Scientist: The target is a DUF538 family protein from Pentapetalae, possibly just one domain of it: MQKPLPELLKDYDLAVGIFPRDATNYEFNEETGKLTVYIPSICEVGYKDSSVLRFSTTVTGYLEKGKLADIDGMKTKVMIWVKVSCISADGGKLHFTAGMKKNQE

The starting antibody Fv, numbered sequentially along its heavy (H:) and light (L:) chains, is: VH: QVQLVQSGAEVRKPGASTKVSCKASGYTFTSYPMHWVRQAPGQGLEWMGIINPDDGDTTYAQKLQGRVTMTRDTSTSTVYMELSSLRSEDTAVYYCARVLSISIRYLSALGYWGQGTLVTVSS VL: QSVLTQPSSVSGTPGQRVTISCSGSSSNIGSTGVNWYQQLPGTAPKLLIYGNDNRASGVPDRFSGSKSGTSASLAISGLQSEDEADYYCAAYDARTRELVFGGGTKLTVL

In silico complex, binder last:
Amino acid sequence: MQKPLPELLKDYDLAVGIFPRDATNYEFNEETGKLTVYIPSICEVGYKDSSVLRFSTTVTGYLEKGKLADIDGMKTKVMIWVKVSCISADGGKLHFTAGMKKNQE
Amino acid sequence: QVQLVQSGAEVRKPGASTKVSCKASGYTFTSYPMHWVRQAPGQGLEWMGIINPDDGDTTYAQKLQGRVTMTRDTSTSTVYMELSSLRSEDTAVYYCARVLSISIRYLSALGYWGQGTLVTVSS
Amino acid sequence: QSVLTQPSSVSGTPGQRVTISCSGSSSNIGSTGVNWYQQLPGTAPKLLIYGNDNRASGVPDRFSGSKSGTSASLAISGLQSEDEADYYCAAYDARTRELVFGGGTKLTVL
Repeated sequence: MQKPLPELLKDYDLAVGIFPRDATNYEFNEETGKLTVYIPSICEVGYKDSSVLRFSTTVTGYLEKGKLADIDGMKTKVMIWVKVSCISADGGKLHFTAGMKKNQE
Repeated sequence: QVQLVQSGAEVRKPGASTKVSCKASGYTFTSYPMHWVRQAPGQGLEWMGIINPDDGDTTYAQKLQGRVTMTRDTSTSTVYMELSSLRSEDTAVYYCARVLSISIRYLSALGYWGQGTLVTVSS
Repeated sequence: QSVLTQPSSVSGTPGQRVTISCSGSSSNIGSTGVNWYQQLPGTAPKLLIYGNDNRASGVPDRFSGSKSGTSASLAISGLQSEDEADYYCAAYDARTRELVFGGGTKLTVL
């Protein structure tokens, strides 16, 4: 029996609410860290600051402690639509990175 | 090192259009949104809009909606700002400015600025 | 009629600490990060402070920023003659979905 996606994310020190409530179907490869999340239809989630997250029907990334990297299928709008490339946790808050990764490591 | 080099000064008549270019170098052009900000002589800074050079998506200041168009050419790493139906109050220095970082929290922080382009609108 | 309100001018003598205020609203300073820019005469603006209190690369630590409620402040300690410039606050306004600036403050070093 596959554990619920929020519990998987919690095991990796990420917030349980990254994905829409109806994102229950996923594939996760523990050896590579690849996560594929299936969402029934394209959806947008709005927030108090007028920002919006938009999810494709397939969202992929690489899950590691405190981080979901190389994301495909997620965009956000604050002032303008940008691709979300990485989500990381810091002090119980999520940080979203747009576009290409910065040079690090 | 990030560089933003803008096209030269222009003189235009009322009712004409102007198109200012901003050539970027020293970074991955399509990864960083670009703002345009103008400054009338002796006045403060006024935001005009933002373009995402990855897909060409734009958001314009409401005051300028319908008169401003921002475009880009990814093959030359160049952003353009075109302002139409020019009036004397459009006389200003026009700046392109790149976001400081790709962090979504700081898309409004303008870390790198072009040298500015003076556009003078006179009869 | 700038969206963010700054004093039109402030002055100080070398070595003093001066502050420049920036007053906004719940839709901008109250909910988003404040940025500060320095503009020397005849030059493009330069980012000093972003996200309320983070110094941009190369900015001396005598420049500091703070925010309380819907107001922000830029402090300059150990004032120097080269600090004579115009200073602008800026923030994203979530209601209008635009970047907004203060009217600017001319700092004079006496």

Colleague: All structures and binding effects here are model predictions, not experimental findings.

Scientist: What's the effect of H:S31Y + H:N52W + H:I104M on binding?

Colleague: Negative, and strongly so in the prediction. In the starting design, H:Ser31 grazes target Met100, while H:Asn52 packs against target Ile80 and hydrogen-bonds to the backbone of target Trp81. H:Ile104, in CDR-H3, lies against target Thr76, Val82, Phe96, Thr97 and Ala98, sharing a backbone hydrogen bond with Phe96. The variant cannot be placed reliably, so its contacts are unknown. Added bulk may disrupt the fit, but no substitution can be singled out.

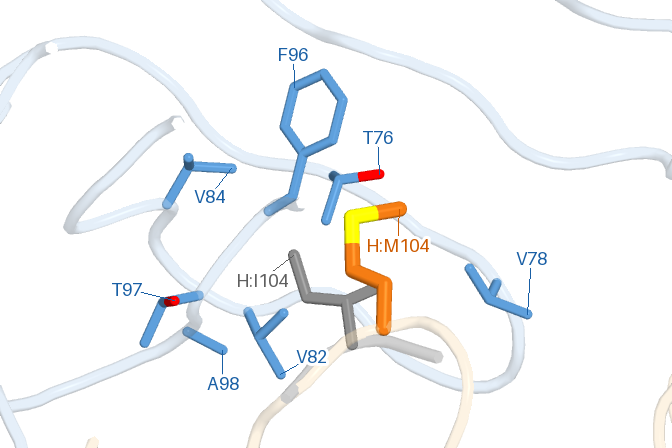
H:I104M laid onto the starting pose near target Val82, Phe96 and Ala98, with the old side chain gray, the new one orange and target residues blue. In every panel, a dashed line is a polar contact in that particular model; only those that persist from model to model count as bonds in the text.

Scientist: Summarise the binding consequence of H:S31W.

Colleague: Essentially unaltered predicted binding. Tryptophan reaches farther from CDR-H1 than serine and rests against target Met100 and Lys102, without apparent benefit. Since a large ring fits here, H:S31Y seems a less likely cause of the previous loss. The starting design remains the running best.

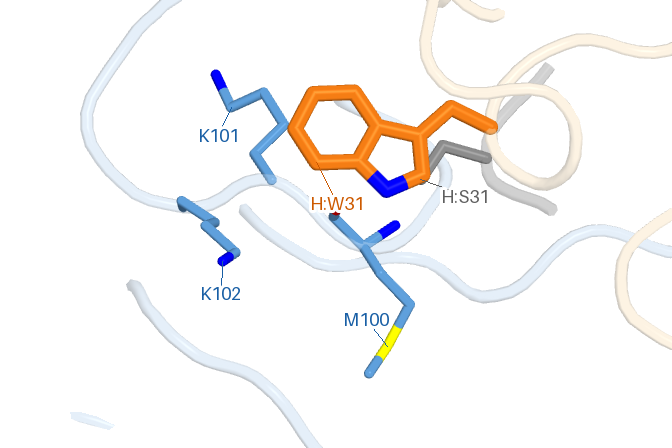
H:S31W with target Met100, Lys101 and Lys102.

Scientist: Compare H:P33L + H:I104V + L:Y92R with the running best: which binds more tightly?

Colleague: The variant, by a large predicted margin, so it becomes the running best. H:Pro33 only brushes target Val82, whereas leucine packs against both Ile80 and Val82. H:Val104 gives up Val82 but retains isoleucine's other contacts. In CDR-L3, L:Arg92 keeps tyrosine's packing on target Val78 and Met79, trading a hydrogen bond to the Val78 backbone for one to the Asp49 backbone, plus a salt bridge with Asp49.

Elsewhere, L:Arg97 picks up target Lys77 and Val78, while H:Asp57 loses its bond to target Trp81. Better hydrophobic coverage and new polar pairing are plausible reasons, though the credit cannot be divided.

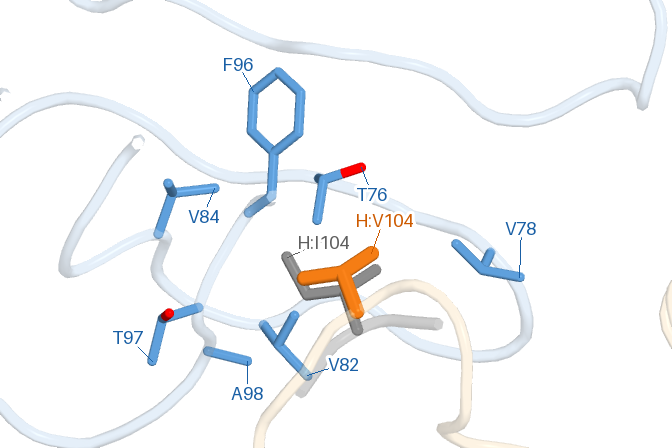
H:I104V with target Thr76, Val82, Phe96, Thr97 and Ala98.

Scientist: What effect does H:V99I + L:T32N have?

Colleague: A positive one, as modelled, and both substitutions are carried forward. Neither position, in CDR-H3 and CDR-L1 respectively, touches the target consistently before or after. L:Arg92 gains a hydrogen bond to the target Val78 backbone as L:Arg97 loses one, and its salt bridge with target Asp49 disappears. These contacts don't explain the gain, which might come from loop positioning.

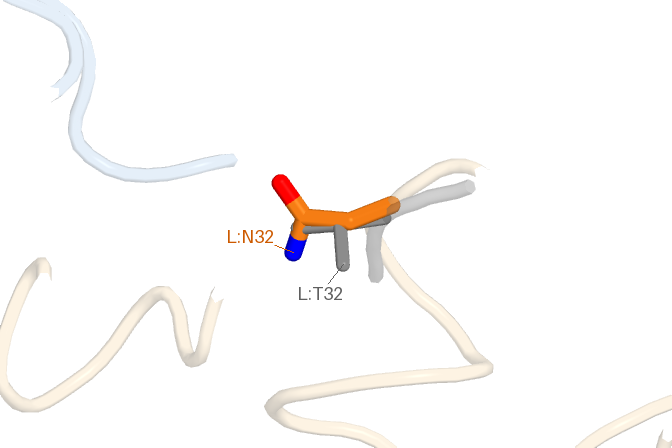
L:T32N, with no target residue close enough to draw.

Scientist: Sum up what H:I50P + H:V104P does to binding.

Colleague: Greatly reduced predicted binding, so both are dropped. H:Pro50, in CDR-H2, still meets target Ile80, and H:Pro104 keeps valine's packing partners. But proline has no amide hydrogen to donate, and the backbone bond to target Phe96 vanishes. Framework residue H:Trp47 also loses target Met79. Broken backbone pairing is a likely cause, although either proline could distort its surroundings.

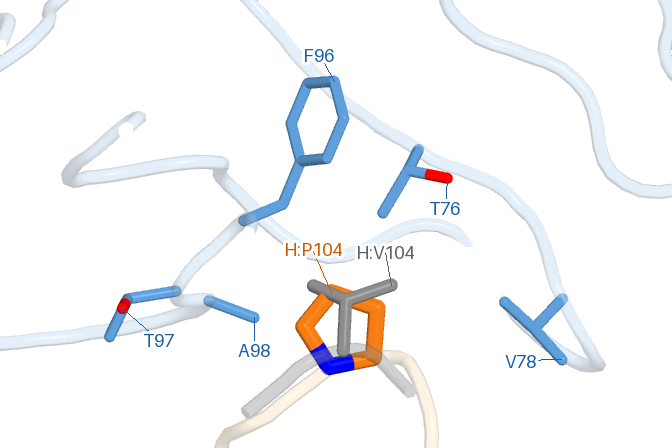
H:V104P with target Thr76, Phe96, Thr97 and Ala98.

Scientist: Which binds more tightly, H:I102L or the running best?

Colleague: The H:I102L variant is predicted to, and it takes over. This CDR-H3 residue keeps its backbone hydrogen bond with target Ala98 but stops packing against target Thr97, and L:Arg92 loses target Met79. The gain belongs to this substitution, yet the contacts don't account for it. Perhaps moving the branch away from the backbone lets the loop settle more comfortably.

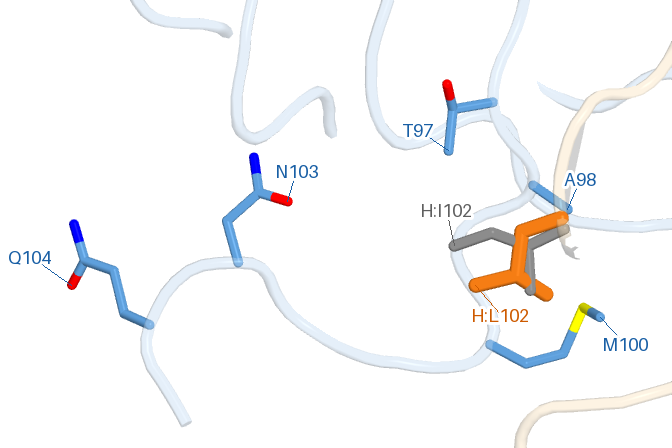
H:I102L with target Thr97, Ala98 and Met100.

Scientist: How does H:L33F + H:I50A affect binding?

Colleague: Negatively, the prediction says, so neither stays. H:Phe33 reaches the same target residues as leucine: Ile80, Val82 and Met100. H:Ala50, however, hardly reaches Ile80, and H:Thr59 now packs there while losing its hydrogen bond to the target Met79 backbone. A larger ring apparently doesn't compensate for a shortened neighbour, though the ring itself could be part of the problem.

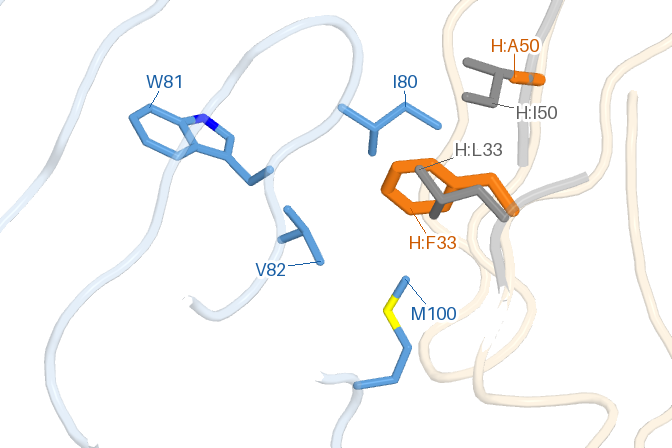
H:L33F + H:I50A with target Ile80, Val82 and Met100.

Scientist: What is the binding consequence of H:R105K?

Colleague: Unaltered binding, as computed. H:Arg105 in CDR-H3 sits near target Lys93, a potentially repulsive pairing, whereas lysine makes no lasting contact. Losing that proximity brings no evident benefit, suggesting it costs little. Arginine stays.

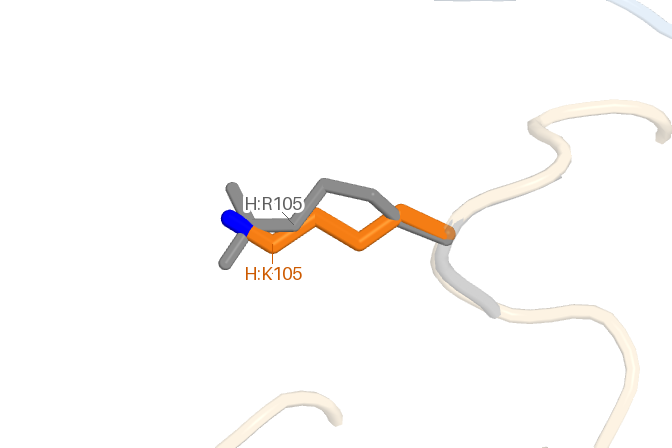
H:R105K, with no target residue within drawing range.

Scientist: Set H:D54E + H:R105K against the running best. Which is the tighter binder?

Colleague: Neither; they look equivalent in the prediction. Glutamate lengthens the acidic side chain in CDR-H2 but rests on target Met100 just as aspartate does. H:Lys105 again has no stable partner, and L:Arg97 adds packing against target Lys77. Both substitutions preserve charge and seem merely tolerated, so neither is kept.

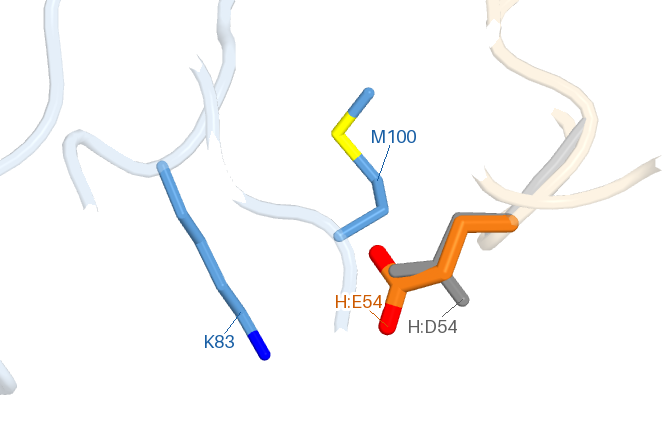
H:D54E with target Lys83 and Met100.

Scientist: What's the effect of L:R92W + L:D93E + L:R97P?

Colleague: Sharply negative in the model, and the running best stands. L:Arg92 hydrogen-bonds to target Ser50 and the backbones of Asp49 and Val78; tryptophan only packs against Val78 and Met79. L:Pro97 loses arginine's bond to the target Ser50 backbone, and L:Glu93, like aspartate, stays out of contact. The heavy chain also loses packing on target Met79 and Met100. Dismantling the CDR-L3 hydrogen bonds probably matters, and proline may reshape the loop too.

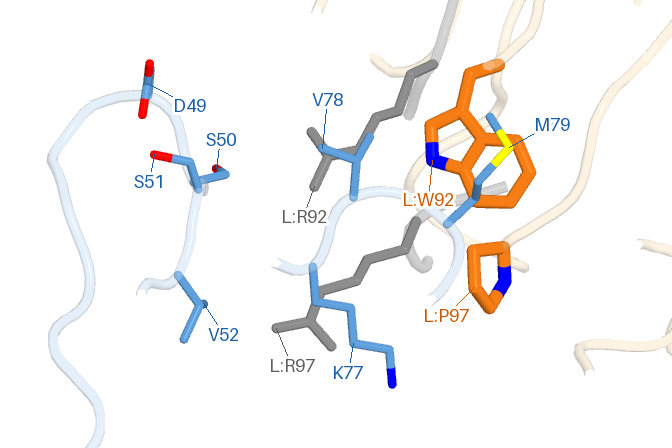
L:R92W + L:R97P with target Asp49, Ser50, Lys77, Val78 and Met79.

Scientist: Summarise what H:D57Y + H:V104L means for binding.

Colleague: Reduced predicted binding, so the pair is discarded. H:Tyr57 in CDR-H2 lies against target Ile80 as aspartate does, and H:Leu104 keeps valine's partners and its backbone bond with target Phe96. Nothing in those contacts explains the decline. Valine's branching close to the backbone may better suit a strand-like shape, but the tyrosine could equally be responsible.

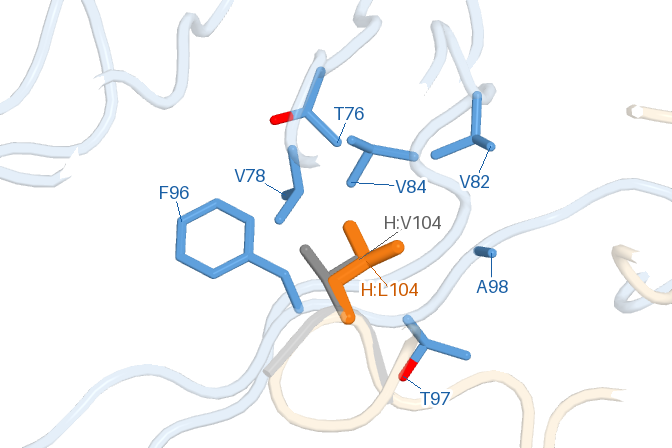
H:V104L with target Thr76, Val82, Phe96, Thr97 and Ala98.

Scientist: Does H:D54E alone or the running best bind more tightly?

Colleague: Neither is predicted to have the edge. This time glutamate forms a salt bridge with target Lys83 in place of aspartate's packing on target Met100. A surface salt bridge competes with water, which may be why it earns nothing. Aspartate remains.

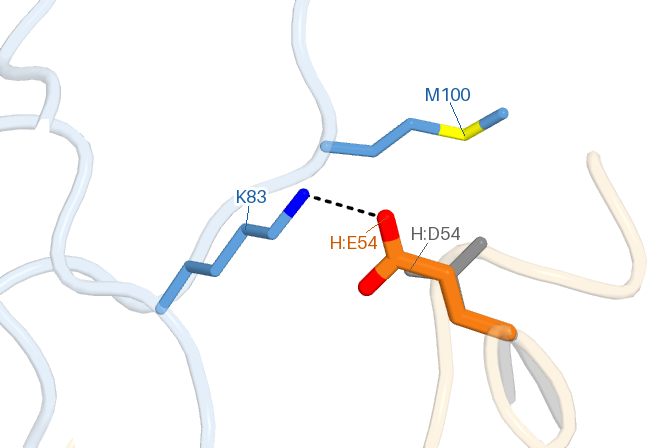
H:D54E as a single substitution, with target Lys83 and Met100.

Scientist: And the effect of H:D54E + L:S31V?

Colleague: Neutral, by prediction, so neither is adopted. H:Glu54 rests on target Met100 here, suggesting that its salt bridge is not a firm feature. In CDR-L1, L:Val31 touches target Asp49 just as serine does, and a hydrophobic side chain presumably has little to gain beside a carboxylate.

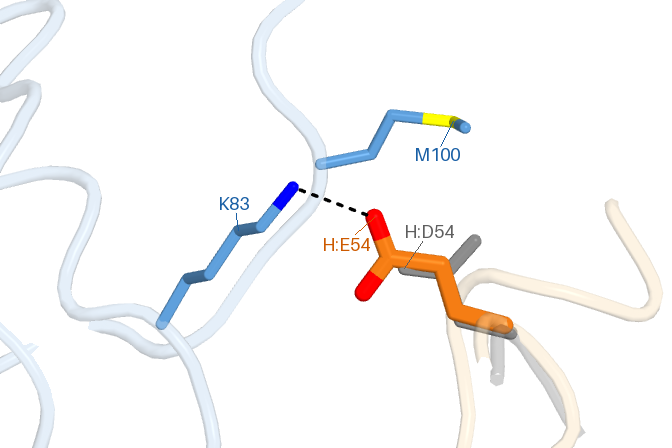
H:D54E in this variant, with target Lys83 and Met100.

Scientist: What consequence does H:L33I + H:L107Y + L:R97S have for binding?

Colleague: Much weaker predicted binding, and none is retained. H:Ile33 holds target Ile80 and Val82 but loses Met100. In CDR-H3, H:Tyr107 packs against target Val82 and Ala98, where leucine only skims Val82. L:Ser97 bonds to the backbone of target Val78 instead of Ser50, and L:Arg92 loses its Ser50 bond too. H:Asp54 swaps target Met100 for a salt bridge with Lys83. Losing hold of Ser50 and Met100 may outweigh the additions, or tyrosine may crowd the interface.

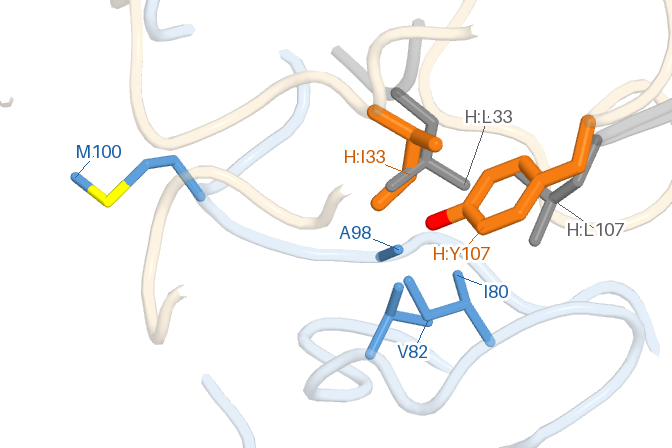
H:L33I + H:L107Y with target Ile80, Val82, Ala98 and Met100.

Scientist: Compare H:S103L + H:Y106H with the running best. Which binds more tightly?

Colleague: They come out about level in the model, so the running best is unchanged. Both positions are in CDR-H3. H:Ser103 grazes target Phe96, and leucine adds only a glancing touch on Thr97. Neither H:Tyr106 nor histidine engages the target steadily. These side chains appear peripheral to the interface.

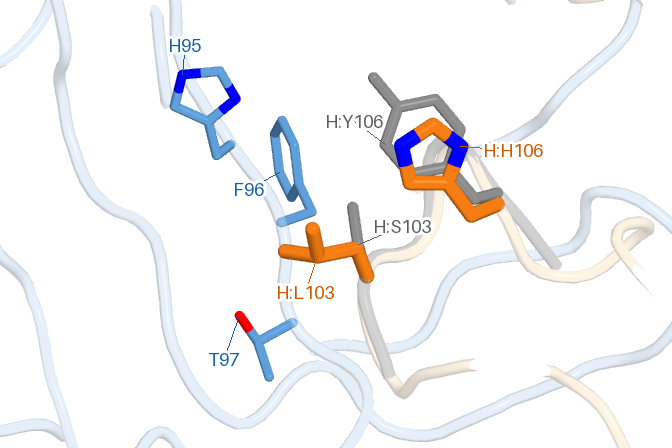
H:S103L + H:Y106H with target His95, Phe96 and Thr97.

Scientist: What effect does H:S103L have by itself?

Colleague: A neutral one, as predicted by the model, so serine stays. Leucine brushes target His95, Phe96 and Thr97 without settling against any. Neighbouring side chains in an extended stretch point opposite ways, so this one probably faces away from the surface that H:Val104 occupies.

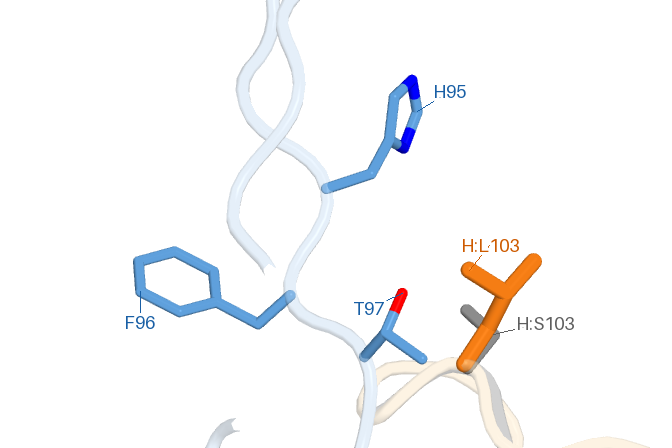
H:S103L with target His95, Phe96 and Thr97.

Scientist: Summarise the binding consequence of H:L100P.

Colleague: Unaltered predicted binding, and leucine is retained. Neither residue makes sustained contact with the target. Proline seems acceptable at this point in CDR-H3, where there is no backbone bond to the target to break.

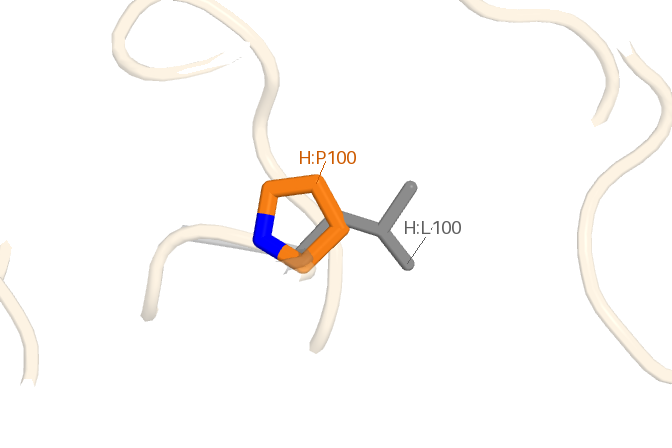
H:L100P, with no target residue near enough to show.

Scientist: Which design is best overall?

Colleague: The one carrying H:P33L + H:V99I + H:I102L + H:I104V + L:T32N + L:Y92R. It is predicted to bind far better than the start, with a confidently modelled interface. Its sequence is: VH: QVQLVQSGAEVRKPGASTKVSCKASGYTFTSYLMHWVRQAPGQGLEWMGIINPDDGDTTYAQKLQGRVTMTRDTSTSTVYMELSSLRSEDTAVYYCARILSLSVRYLSALGYWGQGTLVTVSS VL: QSVLTQPSSVSGTPGQRVTISCSGSSSNIGSNGVNWYQQLPGTAPKLLIYGNDNRASGVPDRFSGSKSGTSASLAISGLQSEDEADYYCAARDARTRELVFGGGTKLTVL

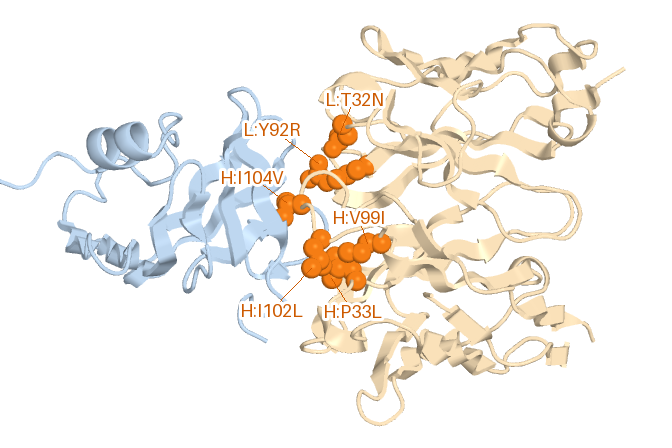
The final complex, with the target pale blue, the binder pale orange and side chains that differ from the start as orange spheres.

Scientist: So what does this target want from a binder?

Colleague: The predictions favor backbone pairing supported by moderately sized hydrophobic side chains. H:Leu102 and H:Val104 hydrogen-bond to the backbone of target Ala98 and Phe96, with the compact valine also supplying packing. H:Leu33 and H:Ile50 cover the hydrophobic patch around target Ile80, while H:His35 and H:Trp47 meet target Met79. Small polar side chains at H:Asn52 and H:Thr59 bond to the backbone of target Trp81 and Met79.

On the light chain, they favor long hydrogen-bond donors, L:Arg92 and L:Arg97, at the region around target Asp49, Ser50 and Val78. H:Ile99 and L:Asn32 help as a pair without steady contact.

The modelled results argue against proline or larger side chains in place of H:Val104, shortening H:Ile50, and replacing those arginines, although each was tested only alongside other substitutions. Extra bulk at H:Ser31 or H:Ser103 and charge-preserving swaps at H:Asp54 or H:Arg105 offer no predicted gain.